Client: The target is a glycosyltransferase family 9 protein from unclassified Elusimicrobiota.

Target sequence: MALGQGFRAAQASAHPRGRLQVRLSSQHDSREGPAVMGPSPRRVLIIQLRRIGDVILTTPAVASLKARYPDADIDFLSEAPGAQALAGNPHLRRVLVYSAGPWQTWAWLWRLRRRRYDWVIDYLGNPRSALLTAASGAALRAGPAHVAHRWAYNHLWPQPARVHYVGFEKILALRDLGVACDGADFMPKVYLAKSPVRPENLVGLVPASRKPSRRWPADSFARLGRLLRERHGCGVLVLWGPGERGLAEEVAAGIGSGAQVSAATPDIAAAARQIARCRLIVTNCSGPKHLAVALGVPTVTIHSSSDPASWTPPHPLHIAVRREDMACLACRLNLCPRGMECLSGLSAEQVLASASTLLEKAAA

Starting binder: SDDDEEDALFERLYRRYERELRRIARSATLRSLIFFWFRYLVYDGIVGRIFGDSPYSYDYRDDFDDLFNDIYRRYFRR

Backbone model:
Amino acid sequence: MALGQGFRAAQASAHPRGRLQVRLSSQHDSREGPAVMGPSPRRVLIIQLRRIGDVILTTPAVASLKARYPDADIDFLSEAPGAQALAGNPHLRRVLVYSAGPWQTWAWLWRLRRRRYDWVIDYLGNPRSALLTAASGAALRAGPAHVAHRWAYNHLWPQPARVHYVGFEKILALRDLGVACDGADFMPKVYLAKSPVRPENLVGLVPASRKPSRRWPADSFARLGRLLRERHGCGVLVLWGPGERGLAEEVAAGIGSGAQVSAATPDIAAAARQIARCRLIVTNCSGPKHLAVALGVPTVTIHSSSDPASWTPPHPLHIAVRREDMACLACRLNLCPRGMECLSGLSAEQVLASASTLLEKAAA
Amino acid sequence: SDDDEEDALFERLYRRYERELRRIARSATLRSLIFFWFRYLVYDGIVGRIFGDSPYSYDYRDDFDDLFNDIYRRYFRR
């Protein structure tokens, strides 16, 4: 069953009632979401302190929650990098910018308590966010069932029976809170830049990754860039973040004529503007990939240690590529004991095939 | 070289953090649990300040969270 395919924004169906920790075993088993005993929430806090990709991936759940409870004020608590990604989100009343530190933790415990949230939904589930959730005093404190510190929550959403795209899994976490999941739009959205109707004839390459186990070789990116120019007549833009200019220059030099290194991207908004110029992004599985997806830019994502079923949406514009003949795929290791064959053995021609599919589709 | 220096700093912080959390957790009391959480919050703040989260980098705090959870499950679970 391809649950991720064909999903759309679901119409909210009402019936939230009662305290969820007491009544979530309702016999009502419809695809519109379970009936919820108790009053609709007025003030909801969503917590995803970090990482930027996970914050972006939470936006479908924010939209689904707002669709179900249109009168609810939804606040989002995130550290500064993630909070920037949420700028302009129409479903949020406020984005609260969390600052780490023991002094600031105490202040935040007090601030959350005084805001009197009806619901706190903690998607991060780490020790800090669990403490913030527990101290909030909210009648509903939802978190993932697998966390070590389960005492912080009075509602634990179960892990799904099978792997889903994370954007959809975050919507599924709200099922027992009355959110309809069937047909839900699981695609993340950001409002940082507008992708033009006719983007520049550029393919963006994002070669950087801090961990070698997730970094497709620079020579492979360079070969891909040359093939893109030769086969499709497109320009190549090599994107880079702070500290990554050298790698970007190396890849661009290996491509030669028709390649350029992008302007600096010191923050998420700058990165979004560069990505939005491109008709296609080819990238490692990293934060820029999730940003490109949320901007609606077609992507080819090179996967190695990460599972594409979780991290690349099942959507015609987004293709996951990996070397499928390896026993160690999706290993999640930071250091590869095998010399990273899943990456070095993935040819530029294999990645080009996927890129060509997307480039030809857009031309039609 | 920059990655080596960063990894060396991470290793020093991580080993100190592990040693302190294990020492605190041994008594498995409510008092030790409170100190355990406070010590975690200090290190999480330090690592976040030094390494941070960005669209382009690894967040070392994941490793600190994993170790916290491992020790917590061993000494304080339930």
């Amino acid at each position: 069953m391809a649950l991720g395919q064909g999903f759309r924004a679901a119409q909210a169906s009402a019936h939230p009632r009662g305290r969820l920790q007491v009544r979530l075993s309702s016999q009502h088993d419809s695809r519109e979401g379970p009936a919820v005993m108790g009053p609709s929430p007025r003030r909801v806090l969503i917590i995803q302190l970090r990482r930027i990709g996970d914050v972006i991936l939470t936006t479908p759940a924010v939209a689904s929650l707002k669709a179900r409870y249109p009168d609810a004020d939804i606040d989002f608590l995130s550290e500064a990098p993630g909070a920037q990604a949420l700028a302009g989100n129409p479903h949020l009343r406020r984005v609260l910018v969390y600052s780490a530190g023991p002094w600031q933790t105490w202040a935040w415990l007090w601030r959350l308590r005084r805001r009197r949230y009806d619901w706190v939904i903690d998607y991060l589930g780490n020790p800090r966010s669990a403490l913030l959730t527990a101290a909030s005093g909210a009648a509903l404190r939802a978190g993932p069932a697998h966390v070590a510190h389960r005492w912080a929550y009075n509602h634990l959403w179960p892990q799904p029976a099978r792997v889903h795209y994370v954007g959809f899994e975050k919507i599924l976490a709200l099922r027992d809170l009355g959110v309809a999941c069937d047909g839900a739009d699981f695609m993340p959205k950001v409002y940082l830049a507008k992708s033009p109707v006719r983007p520049e004839n550029l393919v963006g390459l994002v070669p950087a990754s801090r961990k070698p186990s997730r970094r497709w070789p620079a020579d492979s990116f360079a070969r891909l860039g040359r093939l893109l120019r030769e086969r499709h007549g497109c320009g190549v833009l090599v994107l880079w973040g702070p500290g990554e200019r050298g790698l970007a220059e190396e890849v661009a030099a290996g491509i030669g004529s028709g390649a350029q290194v992008s302007a600096a991207t010191p923050d998420i908004a700058a990165a979004a503007r560069q990505i939005a110029r491109c008709r296609l992004i080819v990238t490692n599985c990293s934060g820029p990939k999730h940003l490109a997806v949320a901007l609606g830019v077609p992507t080819v994502t090179i996967h190695s240690s990460s599972d594409p079923a979780s991290w690349t949406p099942p959507h015609p514009l987004h293709i996951a590529v990996r070397r499928e003949d390896m026993a160690c795929l999706a290993c999640r290791l930071n250091l590869c004991p095998r010399g990273m064959e899943c990456l070095s053995g993935l040819s530029a021609e294999q990645v080009l095939a996927s890129a060509s599919t997307l480039l030809e589709k857009a031309a039609a | 070289s920059d990655d080596d220096e960063e990894d060396a700093l991470f290793e020093r912080l991580y080993r100190r953090y592990e040693r302190e959390l294990r020492r605190i957790a041994r008594s498995a009391t409510l008092r030790s649990l409170i100190f355990f959480w406070f010590r975690y919050l200090v290190y999480d703040g330090i690592v976040g300040r030094i390494f941070g989260d960005s669209p382009y980098s690894y967040d070392y705090r994941d490793d600190f969270d994993d170790l916290f959870n491992d020790i917590y499950r061993r000494y304080f679970r339930r």

Consultant: Every structure and outcome here is computed rather than measured.

Client: What does E6D+D53G do to the binder?

Consultant: E6, in helix 1, forms a salt bridge with target R210, while loop residue D53 touches target R51 and hydrogen-bonds to the I52 backbone. The mutant ranks lower. D6 only grazes R210 and G53 has no lasting contact, so either loss could be responsible.

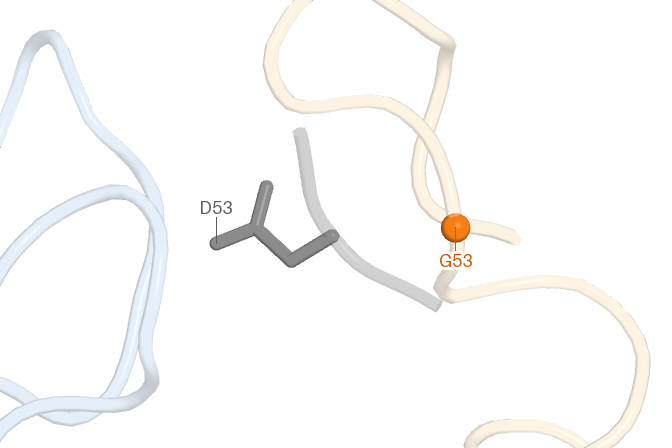
D53G, with old in gray and new in orange; target residues, otherwise blue, are too distant to appear. Each close-up shows one of several predicted models, with close polar atoms joined by dashes; some don't hold up in repeat predictions, and the text doesn't count them.

Client: And Y56L+F68L?

Consultant: Loop residue Y56 lies against target W240, G241, P242, E244 and P288 and hydrogen-bonds to T265. F68, in helix 3, rests on target P127. Predicted affinity decreases sharply. The model cannot place this mutant reliably, so lost aromatic packing is only a guess.

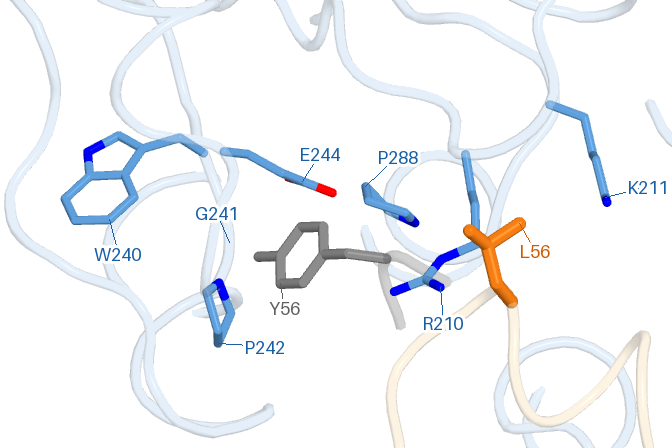
Y56L, overlaid on the parent's pose, near target W240, G241, P242, E244 and P288.

Client: What about D62V?

Consultant: D62, in helix 3, forms salt bridges with target R50 and R51. This mutant is far less likely to bind, by the model. Valine merely brushes R50 and the binder shifts, suggesting that these arginines need an acidic partner here.

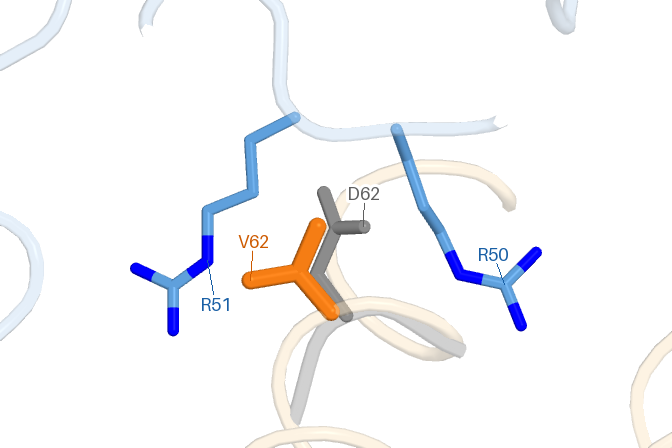
D62V with target R50 and R51.

Client: How does F38I+N69D fare?

Consultant: F38, in helix 2, has no stable target contact. N69, in helix 3, touches target A148 and hydrogen-bonds to H149. The mutant ranks higher and becomes the parent sequence. D69 keeps those contacts and adds target P127. The binder repositions, bringing its Y58 to target R50 and E79 while its E6 leaves target R210. Extra negative charge may suit this basic site, but neither swap is tested alone.

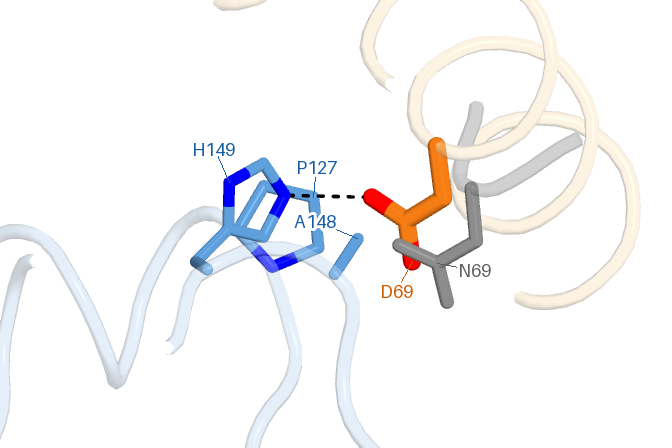
N69D with target P127, A148 and H149.

Client: What happens with L41H+Y72W?

Consultant: L41, in helix 2, sits against target T105 and L131. Y72, in helix 3, touches target A148 and H149 and hydrogen-bonds to W151. This is a much poorer predicted binder. H41 makes only glancing contact, and binder W37 loses target L131 as the pose changes, although W72 still packs and bonds to the A148 backbone. Polar histidine may disrupt a hydrophobic patch, or the bulkier tryptophan may displace the binder.

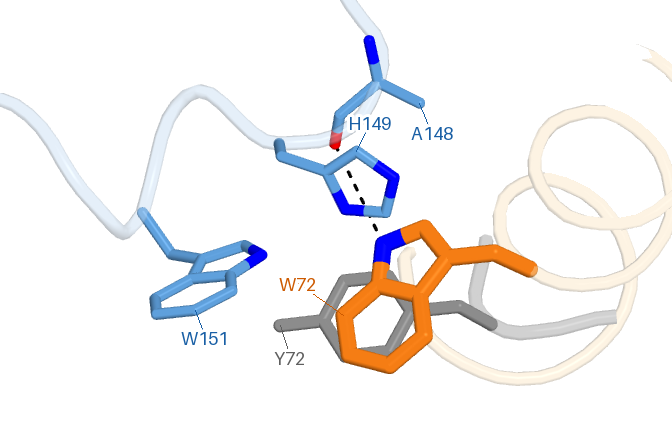
Y72W with target A148, H149 and W151.

Client: And D44W?

Consultant: D44, in helix 2, pairs with the charge of target R128. The mutant ranks far lower. Tryptophan touches target R50, A100 and R128, but the salt bridge is gone, and the shifted binder's Y58 loses target R50 and E79. Added bulk apparently cannot replace the charge pair.

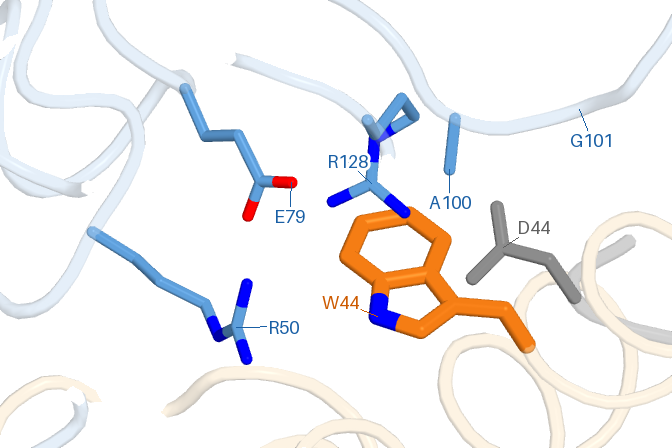
D44W with target R50, A100 and R128.

Client: What does Y58D do?

Consultant: Y58, in helix 3, leans on target R50 and R51 and hydrogen-bonds to E79. Predicted affinity increases, and the swap joins the parent sequence. Aspartate stays against both arginines, whose attraction probably outweighs the lost hydrogen bond and repulsion from E79.

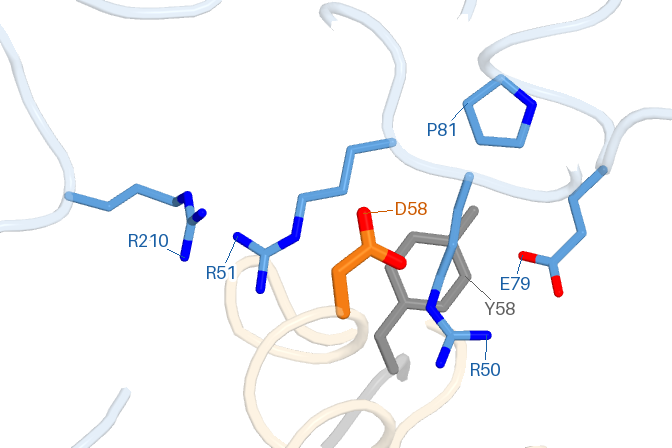
Y58D with target R50, R51 and E79.

Client: How about D63A+I71L?

Consultant: Neither helix 3 residue contacts the target consistently. The ranking is essentially unchanged, so the parent sequence stays. The replacements make no lasting contact either, and binder Y40's loss of target R128 seems tolerated.

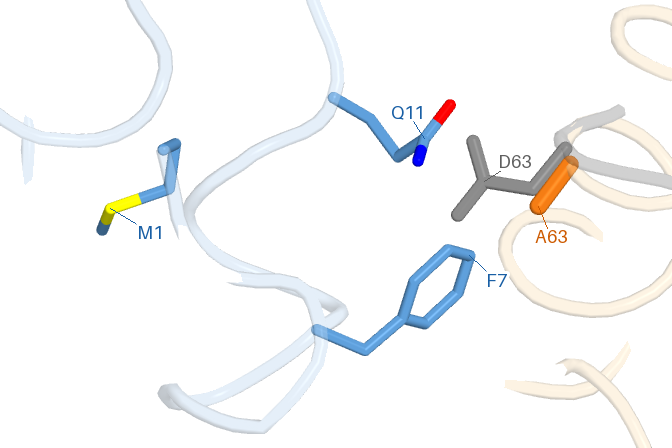
D63A with target M1, F7 and Q11.

Client: And D66L+Y72L?

Consultant: In helix 3, D66 has no regular target partner, while Y72 rests on target A148 and H149. The result is a poorer predicted binder. L66 stays unengaged, L72 scarcely reaches those residues, and binder R77 loses its hydrogen bond to the target's V147 backbone. Tyrosine may fit this surface better, though D66L could contribute.

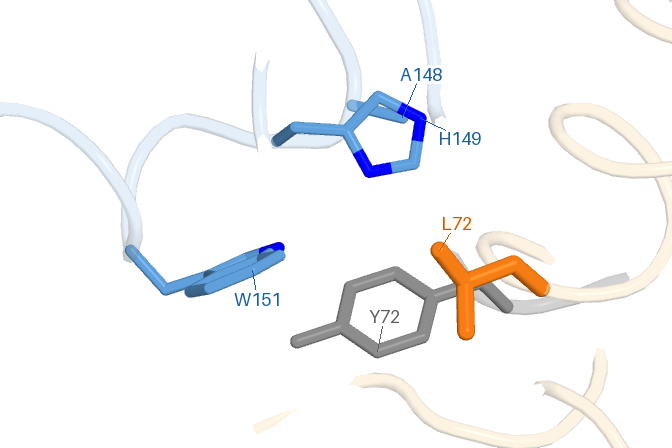
Y72L with target A148, H149 and W151.

Client: What comes of D69Y+D70G?

Consultant: D69 touches target P127 and A148 and hydrogen-bonds to H149; its neighbour D70 has no persistent contact. The model finds binding much less likely. Y69 bonds to the target's G125 backbone instead of H149, and binder R77 loses its bonds to target V147 and A148. The large ring may unsettle this region, or glycine may weaken helix 3.

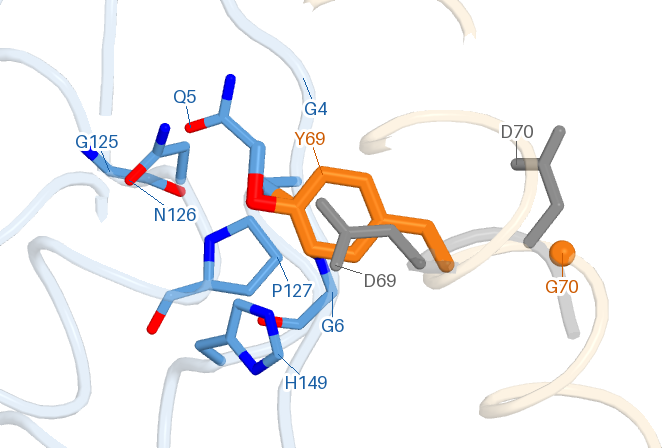
D69Y+D70G with target G125, N126, P127 and H149.

Client: What about E11Q?

Consultant: E11, in helix 1, lies off the interface. Predicted affinity holds about level, and the swap is not kept. Glutamine also stays clear of the target, which probably explains why.

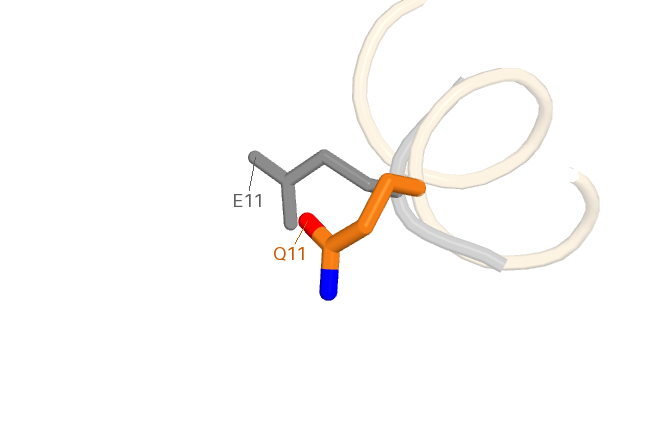
E11Q, with no target residue near enough to draw.

Client: And D3E?

Consultant: D3, early in helix 1, has no settled target contact. The mutant ranks about the same, leaving the parent sequence in place. Glutamate preserves the charge and likewise finds no partner.

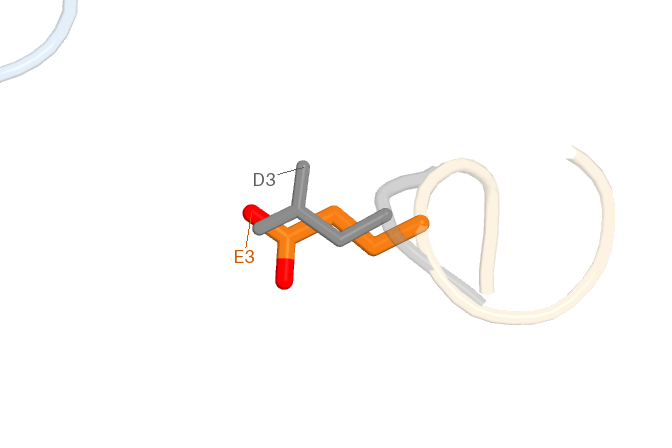
D3E, with no target residue in drawing range.

Client: How does R61V fare?

Consultant: R61, in helix 3, forms a salt bridge with target E79 and lies against the like-charged R50. Predicted affinity decreases steeply. Valine touches target R50 and R51, but the binder moves, and its D58 and D62 lose their packing and salt bridge, respectively, with R50. The bridge to E79 may keep this charged network aligned.

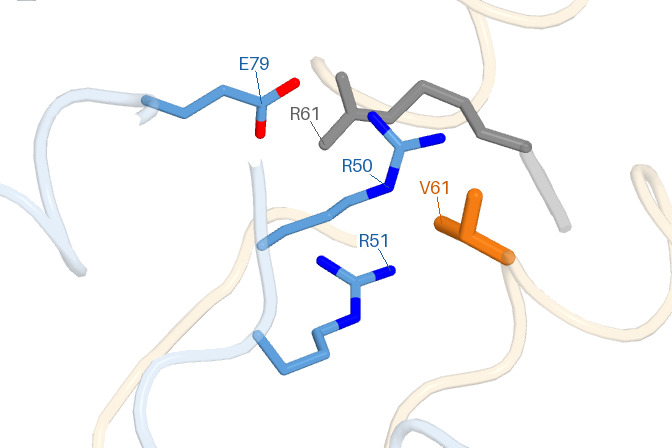
R61V with target R50, R51 and E79.

Client: What does D65Y do?

Consultant: D65, in helix 3, forms a salt bridge with target R50, hydrogen-bonds to N126 and touches P127. The mutant ranks lower. In an altered pose, tyrosine lies against target N126, P127 and H149, which apparently fails to repay the lost polar bonds.

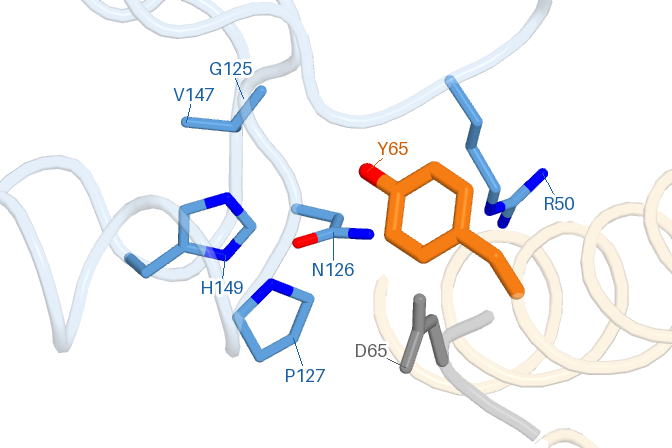
D65Y with target R50, N126, P127 and H149.

Client: Which design ranks highest overall?

Consultant: The one carrying F38I+Y58D+N69D, a better predicted binder than the start, with a confidently modelled interface.

Its sequence: SDDDEEDALFERLYRRYERELRRIARSATLRSLIFFWIRYLVYDGIVGRIFGDSPYSDDYRDDFDDLFDDIYRRYFRR

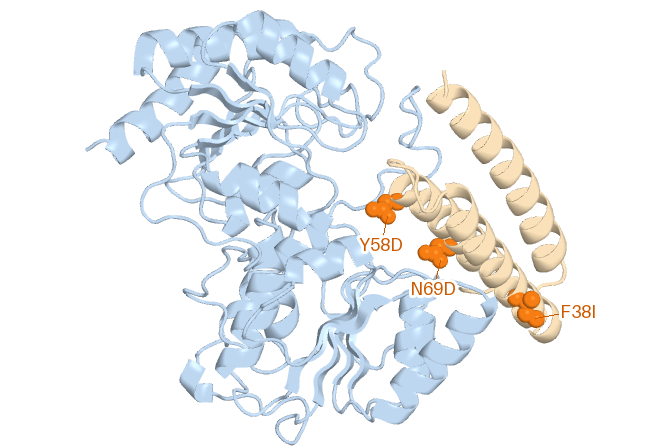
The final complex, with the target pale blue, the binder pale orange and the side chains of F38I+Y58D+N69D as orange spheres.

Client: So what does this target want from a binder?

Consultant: The predictions favor acidic side chains facing its arginines: binder D58, D59, D62 and D65 around target R50 and R51, and binder D44 at target R128. They also favor keeping binder R61 positive, opposite target E79.

Beside that network, binder W37, Y40, L41 and F68 supply aromatic and hydrophobic packing around target T105, P127 and L131, while binder D69 and Y72 meet target A148 and H149. This part is less certain, because W37 and Y40 are never swapped and the others change only in pairs.

The predictions argue against hydrophobic replacements at binder positions 44, 61, 62 and 65 and, more tentatively, against histidine at 41, bulk at 69, or leucine or tryptophan at 72.